A nanobody against an HTH lysR-type domain

The target is an HTH lysR-type domain-containing protein from Bacilli.

Target sequence: MSLSKLEYFVSVAELSSFTQAAKRHYISQTAISQQIASLEKELSIKLFDRTVNPIKLTEAGAVFYKDVQAMLSQYQNAIKKRSISIKIKIAS

Starting nanobody, numbered sequentially along the chain: QVQLVESGGGLVQAGGSLRLSCAASGSISYILSTGWYRQAPGKQRELVAAIMLFSGTNYADSVKGRFTLSRDNAKNTVYLQMNSLKPEDTAVYYCNVLRGKEYWGQGTQVTVSS

Structure prediction before any mutation:
């Protein structure tokens, strides 16, 4: 499991489009589709319903998406805390 | 909700430079992508440059080496430094943020005269 795979997953979910996510990441639609399929295999879960247009998350995909969103928020909070801590230390 | 404040557009002669900025504010616990798109008259909106959370910065081939995207993480602000501007860079430039959904700025006009 890589951070890039999670980033691709969140991009596809939020754009409801493999094509738009691929353009955003400057990779082919085939490449992003393969990365999502690899993630689904690692999790043994289907994350997207590809039978509808626009594509949408499955029930399991929606649960995983919320968990990934929470993880990304904590990651960015950790970076912000480190930056604030450095600034306070320098100013004192 | 995310609020976007754009600045830096204008009229410039070919070979000149402009710096666009886009500040994101509001309830922003994470931002997956911040970047710039542009749309010339009669053309489709196209990606110019985007910073992704983990996978770095992507540039359109037409702007590589001339445009530089940078981010101030503490201020959630993105800057697009546009050097060696050409008439074909003339377009409305839009800030775009991806966080739960897409957010778009109002756009700022960049006009490059020959």
């Amino acid at each position: 499991m890589s951070l890039s795979k999670l980033e691709y997953f969140v991009s596809v979910a939020e754009l409801s489009s493999f094509t738009q996510a691929a353009k955003r990441h400057y990779i082919s639609q085939t490449a992003i589709s393969q990365q999502i399929a690899s993630l689904e295999k690692e999790l043994s879960i289907k994350l997207f319903d590809r039978t509808v247009n626009p594509i949408k998350l499955t029930e399991a995909g929606a649960v995983f998406y919320k968990d990934v969103q929470a993880m990304l928020s904590q990651y960015q909070n950790a970076i912000k805390k480190r930056s604030i801590s450095i600034k306070i230390k320098i100013a004192s | 909700q995310v609020q976007l404040v754009e600045s830096g557009g204008g009229l410039v002669q070919a070979g000149g430079s402009l710096r666009l900025s886009c500040a994101a504010s509001g309830s922003i616990s994470y931002i997956l992508s911040t970047g710039w798109y542009r749309q010339a008259p009669g053309k489709q909106r196209e990606l110019v440059a985007a910073i992704m959370l983990f996978s770095g910065t992507n540039y359109a081939d037409s702007v590589k080496g001339r445009f530089t995207l940078s981010r101030d993480n503490a201020k959630n602000t993105v800057y697009l430094q546009m050097n060696s501007l050409k008439p074909e860079d003339t377009a409305v430039y839009y800030c775009n943020v991806l966080r739960g959904k897409e957010y778009w700025g109002q756009g700022t006009q960049v006009t490059v005269s020959s």

All structures and binding effects described here are computed predictions, and none has been measured.

The first variant is A50L/E102K. The binder's Ala50, in CDR2, only grazes the target's Arg24, while Glu102, in CDR3, rests against the target's Leu15 and forms a salt bridge with Arg24. The pair comes out behind the starting design in the prediction, with no reliable placement on the target. Lysine would bring a positive charge up to arginine, a plausible cost, although the larger leucine may also matter.

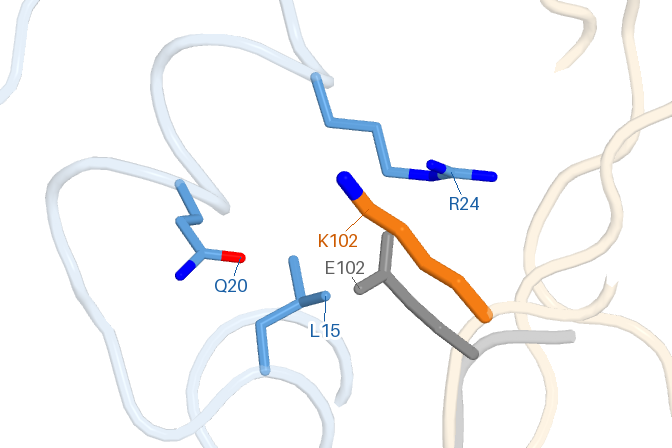
E102K near the target's Leu15, Gln20 and Arg24, with the old side chain in gray, the new one in orange and target residues in blue. The close-ups each come from a single predicted structure, whose polar contacts are dashed; the text goes by what most predictions agree on, which may be fewer bonds.

L98H/R99N alters neighbors in CDR3. Leu98 lies against the target's Glu14 and Leu15, and Arg99 makes only faint contact with Glu14. The variant is predicted to diminish binding sharply, and its position on the target is uncertain. A polar histidine ring may be a poor partner for Leu15, but its effect cannot be separated from that of the asparagine.

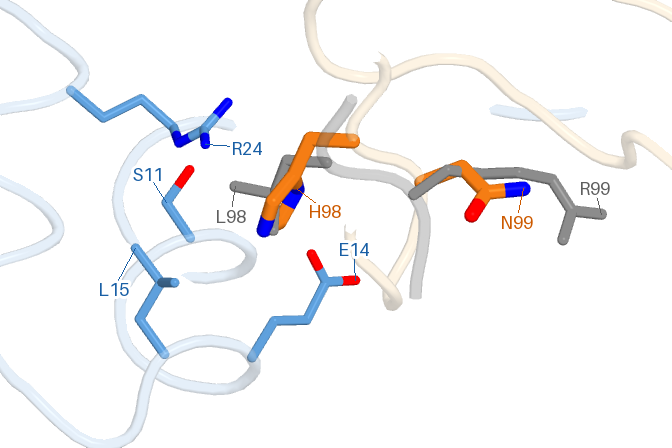
L98H/R99N with the target's Ser11, Glu14, Leu15 and Arg24.

A50E, on its own, replaces the alanine that grazes the target's Arg24. It comes out far behind in the prediction and yields no dependable complex. An acid beside an arginine might seem attractive, but a salt bridge needs space and suitable geometry, and this position may have room for little more than a methyl group.

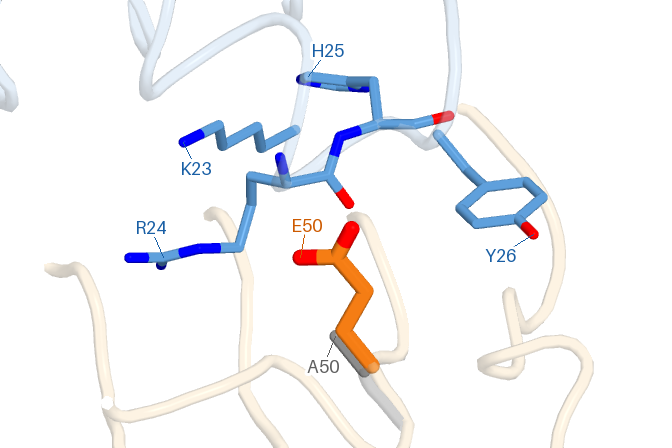
A50E laid onto the earlier design's pose, near the target's Lys23, Arg24, His25 and Tyr26.

Y30L turns to CDR1, where Tyr30 hydrogen-bonds to the target's Glu14 and Gln69 and leans on Gln69, Leu72 and Gln76. The edit is predicted to diminish binding. Leucine covers the same helical surface and reaches Ser73, but the tyrosine's hydrogen bonds disappear, as does the bond from the binder's Ile31 backbone to Gln76. This partly polar patch appears to want a hydroxyl as well as a hydrophobic surface.

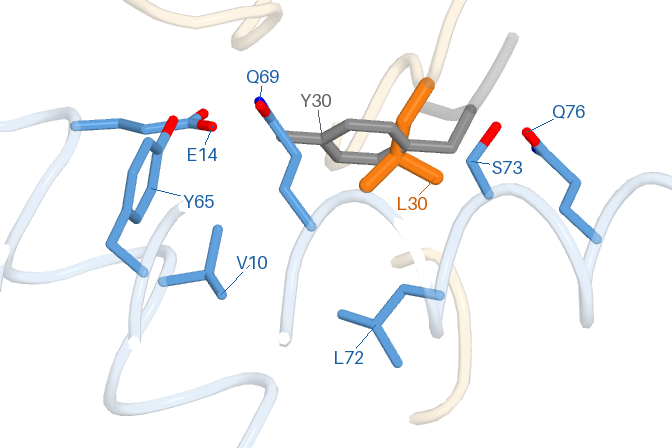
Y30L among the target's Val10, Glu14, Tyr65, Gln69, Leu72, Ser73 and Gln76.

M52S shortens a CDR2 side chain that lies across the target's Glu7, Arg24 and His25. In the prediction it comes out behind. Serine hardly reaches Glu7 and His25, and Arg24 loses its hydrogen bond with the binder's Asn58 and its salt bridge with Glu102. New backbone hydrogen bonds, from the binder's Ser33 to Arg24 and Leu47 to the target's Tyr26, do not make up the difference. Position 52 probably needs more length.

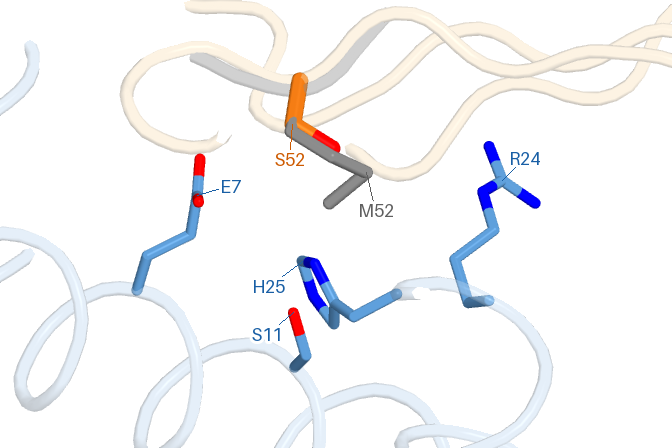
M52S with the target's Glu7, Ser11, Arg24 and His25.

In I28P/G100P, proline enters both CDR1 and CDR3. Ile28 has no lasting contact with the target, whereas the backbone of Gly100 hydrogen-bonds to the target's Glu14. Predicted binding is greatly diminished, and no clear binding arrangement emerges. Proline lacks a backbone NH to offer a carboxylate and restricts a loop's shape, so either edit could be disruptive.

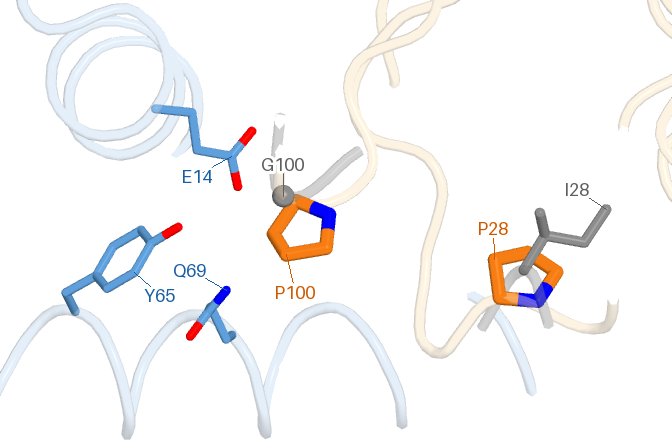
I28P/G100P, with the target's Glu14, Tyr65 and Gln69.

S29Y/G100L replaces Ser29, which brushes the target's Ser73 and Gln76, along with the glycine bonded to Glu14. This variant comes out far behind in the prediction, without a reliable placement. Both edits add bulk, which might keep the CDR1 and CDR3 backbones from approaching the target's helices.

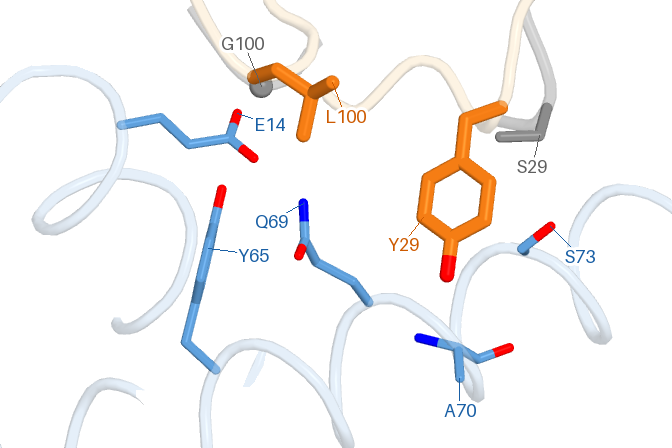
S29Y/G100L near the target's Glu14, Tyr65, Gln69, Ala70 and Ser73.

L98R changes only the leucine that lies against the target's Glu14 and Leu15. The edit is predicted to diminish binding severely, and the complex is left ill defined. Arginine could in principle pair with Glu14, but it would also put a charge beside hydrophobic Leu15 and near the target's own Arg24, which may outweigh that attraction.

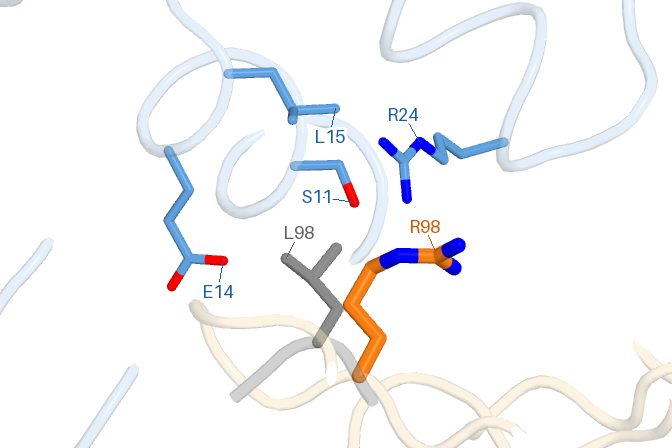
L98R with the target's Ser11, Glu14, Leu15 and Arg24.

S33F/G100Y puts aromatic rings in place of Ser33, which lightly touches the target's Arg24, and Gly100, with its backbone bond to Glu14. The prediction puts it far behind and gives no trustworthy complex. Crowding is a reasonable explanation at either site, since both residues are small and already close to the target.

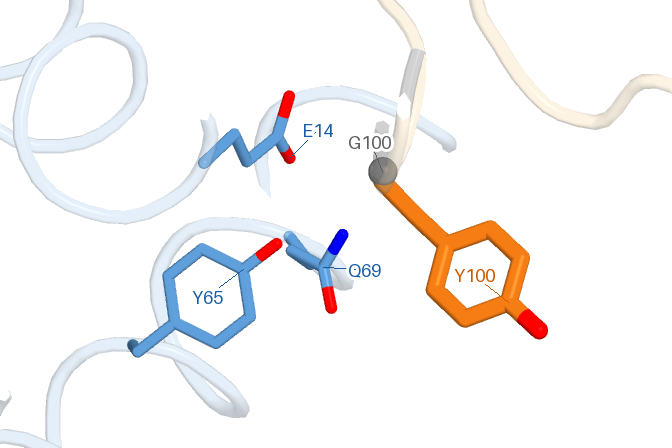
G100Y, one edit of the pair, near the target's Glu14, Tyr65 and Gln69.

L98M exchanges the leucine beside the target's Glu14 and Leu15 for another hydrophobic residue. It comes out far behind in the prediction, again with an uncertain placement. There are no dependable contacts to explain so large an effect, but leucine's compact, branched shape may matter as much as its hydrophobicity.

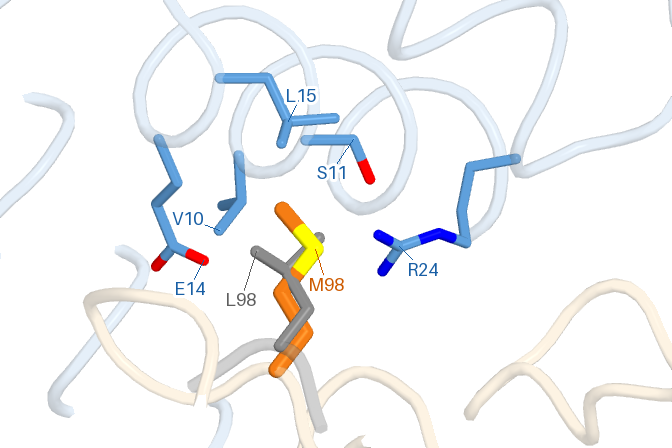
L98M with the target's Val10, Ser11, Glu14, Leu15 and Arg24.

N96I/G100A edits CDR3 at Asn96, which hydrogen-bonds to the target's Arg24, and at Gly100, the backbone partner of Glu14. Together they are predicted to diminish binding greatly, leaving no convincing complex. Isoleucine cannot make the asparagine's side-chain bond, and even alanine excludes some backbone angles open to glycine. Every replacement of Gly100 so far has had a companion edit, so the case for glycine is suggestive only.

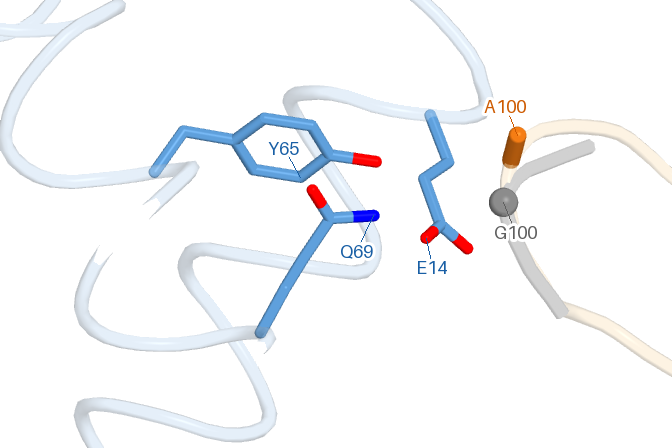
G100A, one edit of the pair, near the target's Glu14, Tyr65 and Gln69.

L32Y/K101N changes Leu32, which nestles against the target's Glu7, Val10 and Ser11, and Lys101, which skims Glu14. The variant comes out behind in the prediction. Asn101 remains peripheral, while Tyr32 makes only glancing contact with Glu7, Glu14 and Gln76, and the binder's Tyr30 loses its hydrogen bonds to Glu14 and Gln69. The contacts suggest that the ring fits leucine's niche poorly, though the edits are not tested apart.

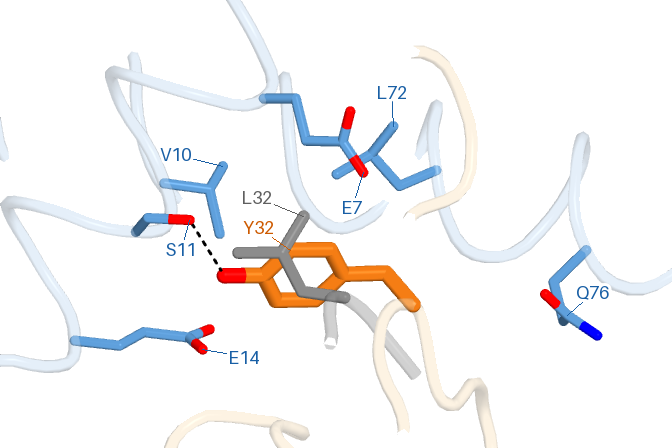
L32Y, one edit of the pair, with the target's Glu7, Val10, Ser11, Glu14, Leu72 and Gln76.

M52Q/N58G lies within CDR2. Met52 spans the target's Glu7, Arg24 and His25, and Asn58 hydrogen-bonds to the backbone of Arg24 and rests on the target's Tyr26. The pair is predicted to boost binding greatly and becomes the best design so far. Gln52 stays against His25 and takes over the bond to the Arg24 backbone, while Gly58 scarcely meets Tyr26. The backbones of the binder's Val48 and Ala49 now hydrogen-bond to Tyr26, and that of Ser33 to Arg24, although some packing is lost elsewhere. Glutamine may combine methionine's reach with a useful amide, while glycine may let Tyr26 settle against the framework. The gain belongs to the two edits together.

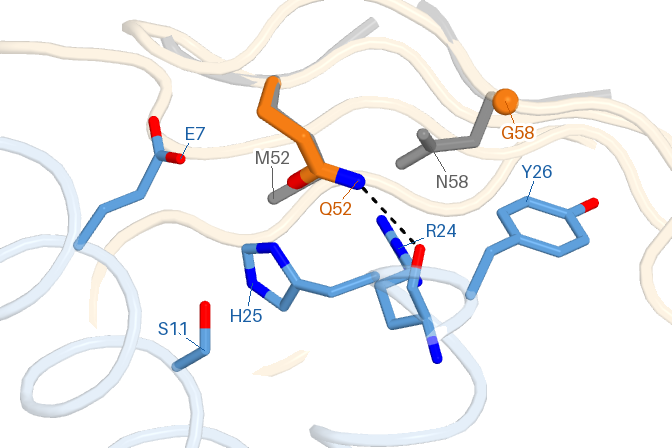
M52Q/N58G with the target's Glu7, Ser11, Arg24, His25 and Tyr26.

On this new background, L32F replaces the leucine seated against the target's Glu7, Val10 and Ser11. It is predicted to diminish binding. Phenylalanine keeps those neighbors and adds the target's Leu72, while the binder's Leu47 loses contact with Arg24. The local contacts do not explain the decline, though a rigid ring might shift the binder slightly. As with tyrosine, a larger residue brings no advantage here.

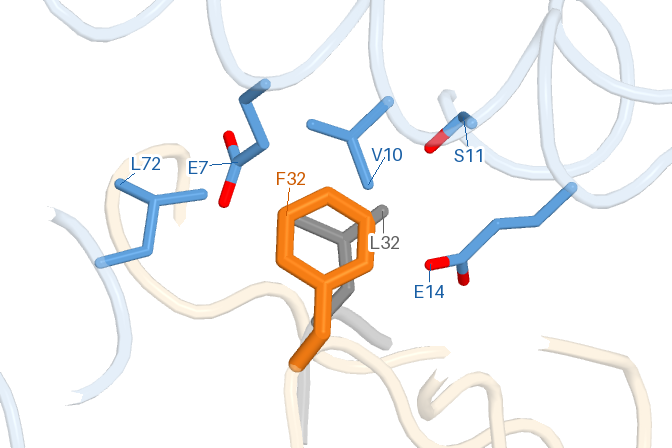
L32F with the target's Glu7, Val10, Ser11, Glu14 and Leu72.

A50P/Y59L concerns Ala50, in light contact with the target's Arg24 and Tyr26, and Tyr59, at the edge of Tyr26. Against the best design so far, it comes out far behind in the prediction. Pro50 presses on Tyr26 and Leu59 stays marginal. Some contacts form elsewhere, but the backbone bonds from the binder's Ala49 to Tyr26 and Asn96 to Arg24 are lost. Proline may distort the strand that receives Tyr26, although Y59L could contribute.

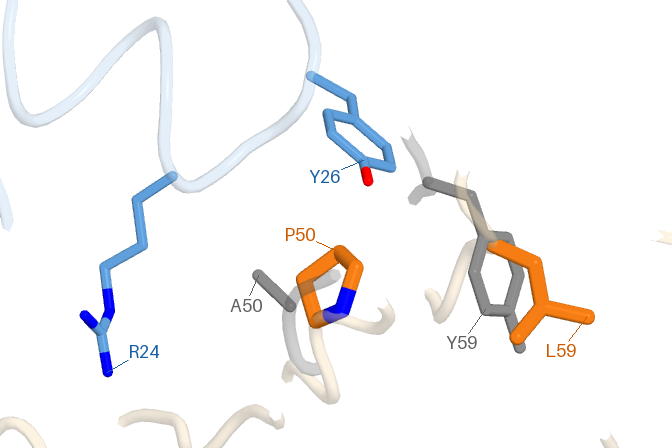
A50P/Y59L near the target's Arg24 and Tyr26.

T57A trims a CDR2 residue that has no persistent contact with the target. It comes out ahead in the prediction and is carried forward. Alanine makes no steady contact either, but the binder's Gln52 now lies against the target's Glu7. The benefit is presumably indirect, perhaps a small adjustment of the loop once the branched threonine is gone.

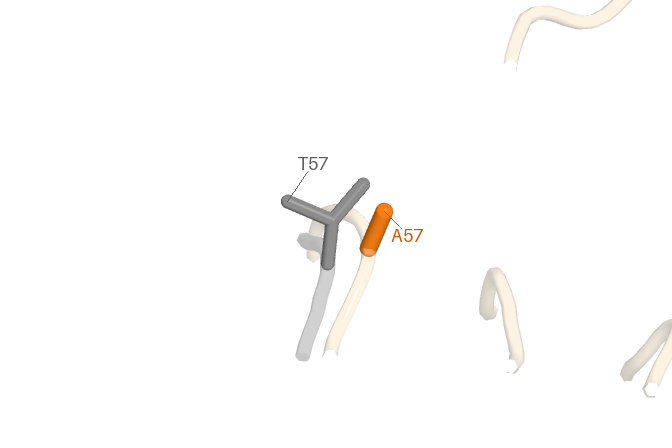
T57A, with no target residue close enough to be drawn.

Q52P/L98M removes Gln52, which contacts the target's Glu7 and His25 and bonds to the Arg24 backbone, and Leu98, which now rests on Leu15 and Arg24. The combination is predicted to diminish binding heavily. Pro52 loses the hydrogen bond and only grazes Glu7 and His25. Met98 keeps leucine's partners and adds Ser11, but the binder's Leu32 comes away from Glu7 and Ser11. Both edits are suspect, since a short residue at 52 and methionine at 98 each fared poorly alone.

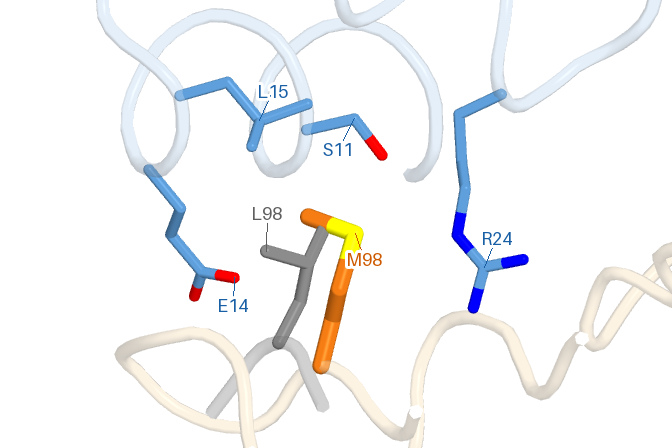
L98M, one edit of the pair, with the target's Ser11, Glu14, Leu15 and Arg24.

K101R swaps one basic residue for another where lysine just skims the target's Glu14. It comes out about level in the prediction, and the best design so far is retained. Arginine is equally peripheral, so the form of the positive charge seems to matter little here.

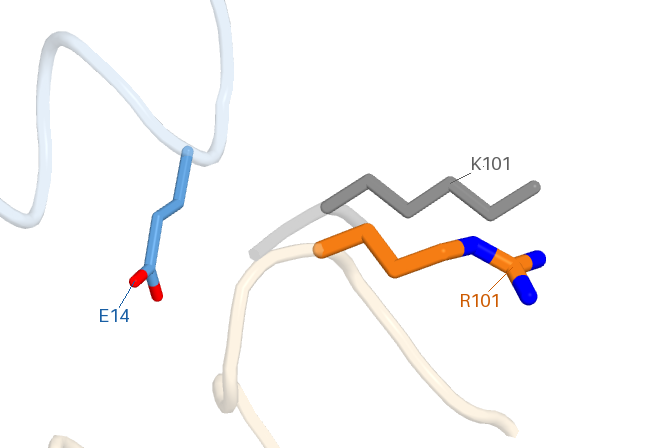
K101R near the target's Glu14.

R99S replaces a CDR3 arginine that only brushes the target's Glu14 and Gln69. The edit is predicted to boost binding and is kept. The backbone of Ser99 hydrogen-bonds to Glu14. In CDR1, the Ser29 backbone gains a bond to the target's Ser73, and Tyr30 settles against Glu14 and bonds to the target's Tyr65. Shedding a long, little-used side chain may let both loops sit closer, which appears to be worth more than a positive charge near Glu14.

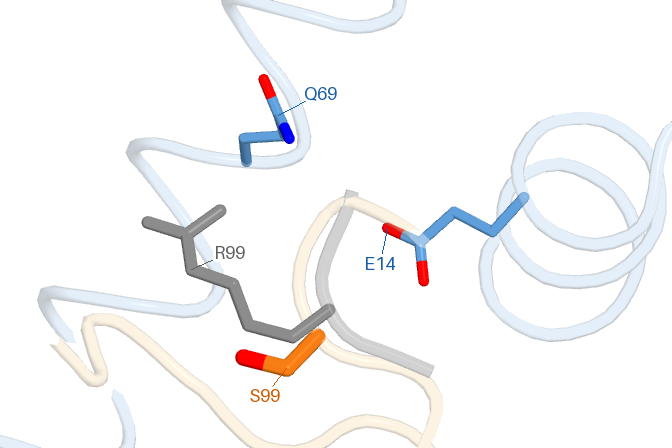
R99S with the target's Glu14 and Gln69.

The best design overall carries M52Q/T57A/N58G/R99S. It comes out far ahead of the starting nanobody in the prediction, with a confidently modelled interface.

Final sequence: QVQLVESGGGLVQAGGSLRLSCAASGSISYILSTGWYRQAPGKQRELVAAIQLFSGAGYADSVKGRFTLSRDNAKNTVYLQMNSLKPEDTAVYYCNVLSGKEYWGQGTQVTVSS

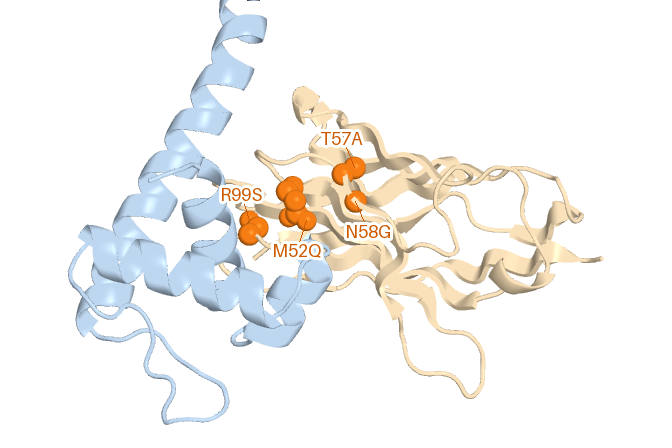
The final complex, with the target in pale blue, the binder in pale orange and the side chains that differ from the start as orange spheres.

Along the target's helices, the predictions favor tyrosine at binder position 30, bonding to Glu14, Tyr65 and Gln69, and leucines at 32 and 98, the first against Glu7, Val10 and Ser11 and the second against Ser11, Leu15 and Arg24. A small serine at 99 and the original glycine at 100 present their backbones to Glu14. The binder's Leu53, Phe54 and Ser55, never varied, hydrogen-bond to Glu7, with the first two also covering the target's Tyr75.

Around the target's Arg24 and Tyr26, the predictions favor polar partners and an accessible backbone. Binder Gln52, paired with Gly58, supplies a long neutral side chain that bonds to the Arg24 backbone, while Ser33, Tyr37 and Asn96 also bond to that arginine. The backbones of binder residues 48, 49 and 60 hold Tyr26, and alanine suits positions 50 and 57. The predictions argue against aromatic rings at 32, short side chains at 52, replacing Leu98, and adding a charge merely because an opposite one is nearby. Less certainly, since the evidence comes from paired edits, they also disfavor proline in these binding segments and any side chain at position 100.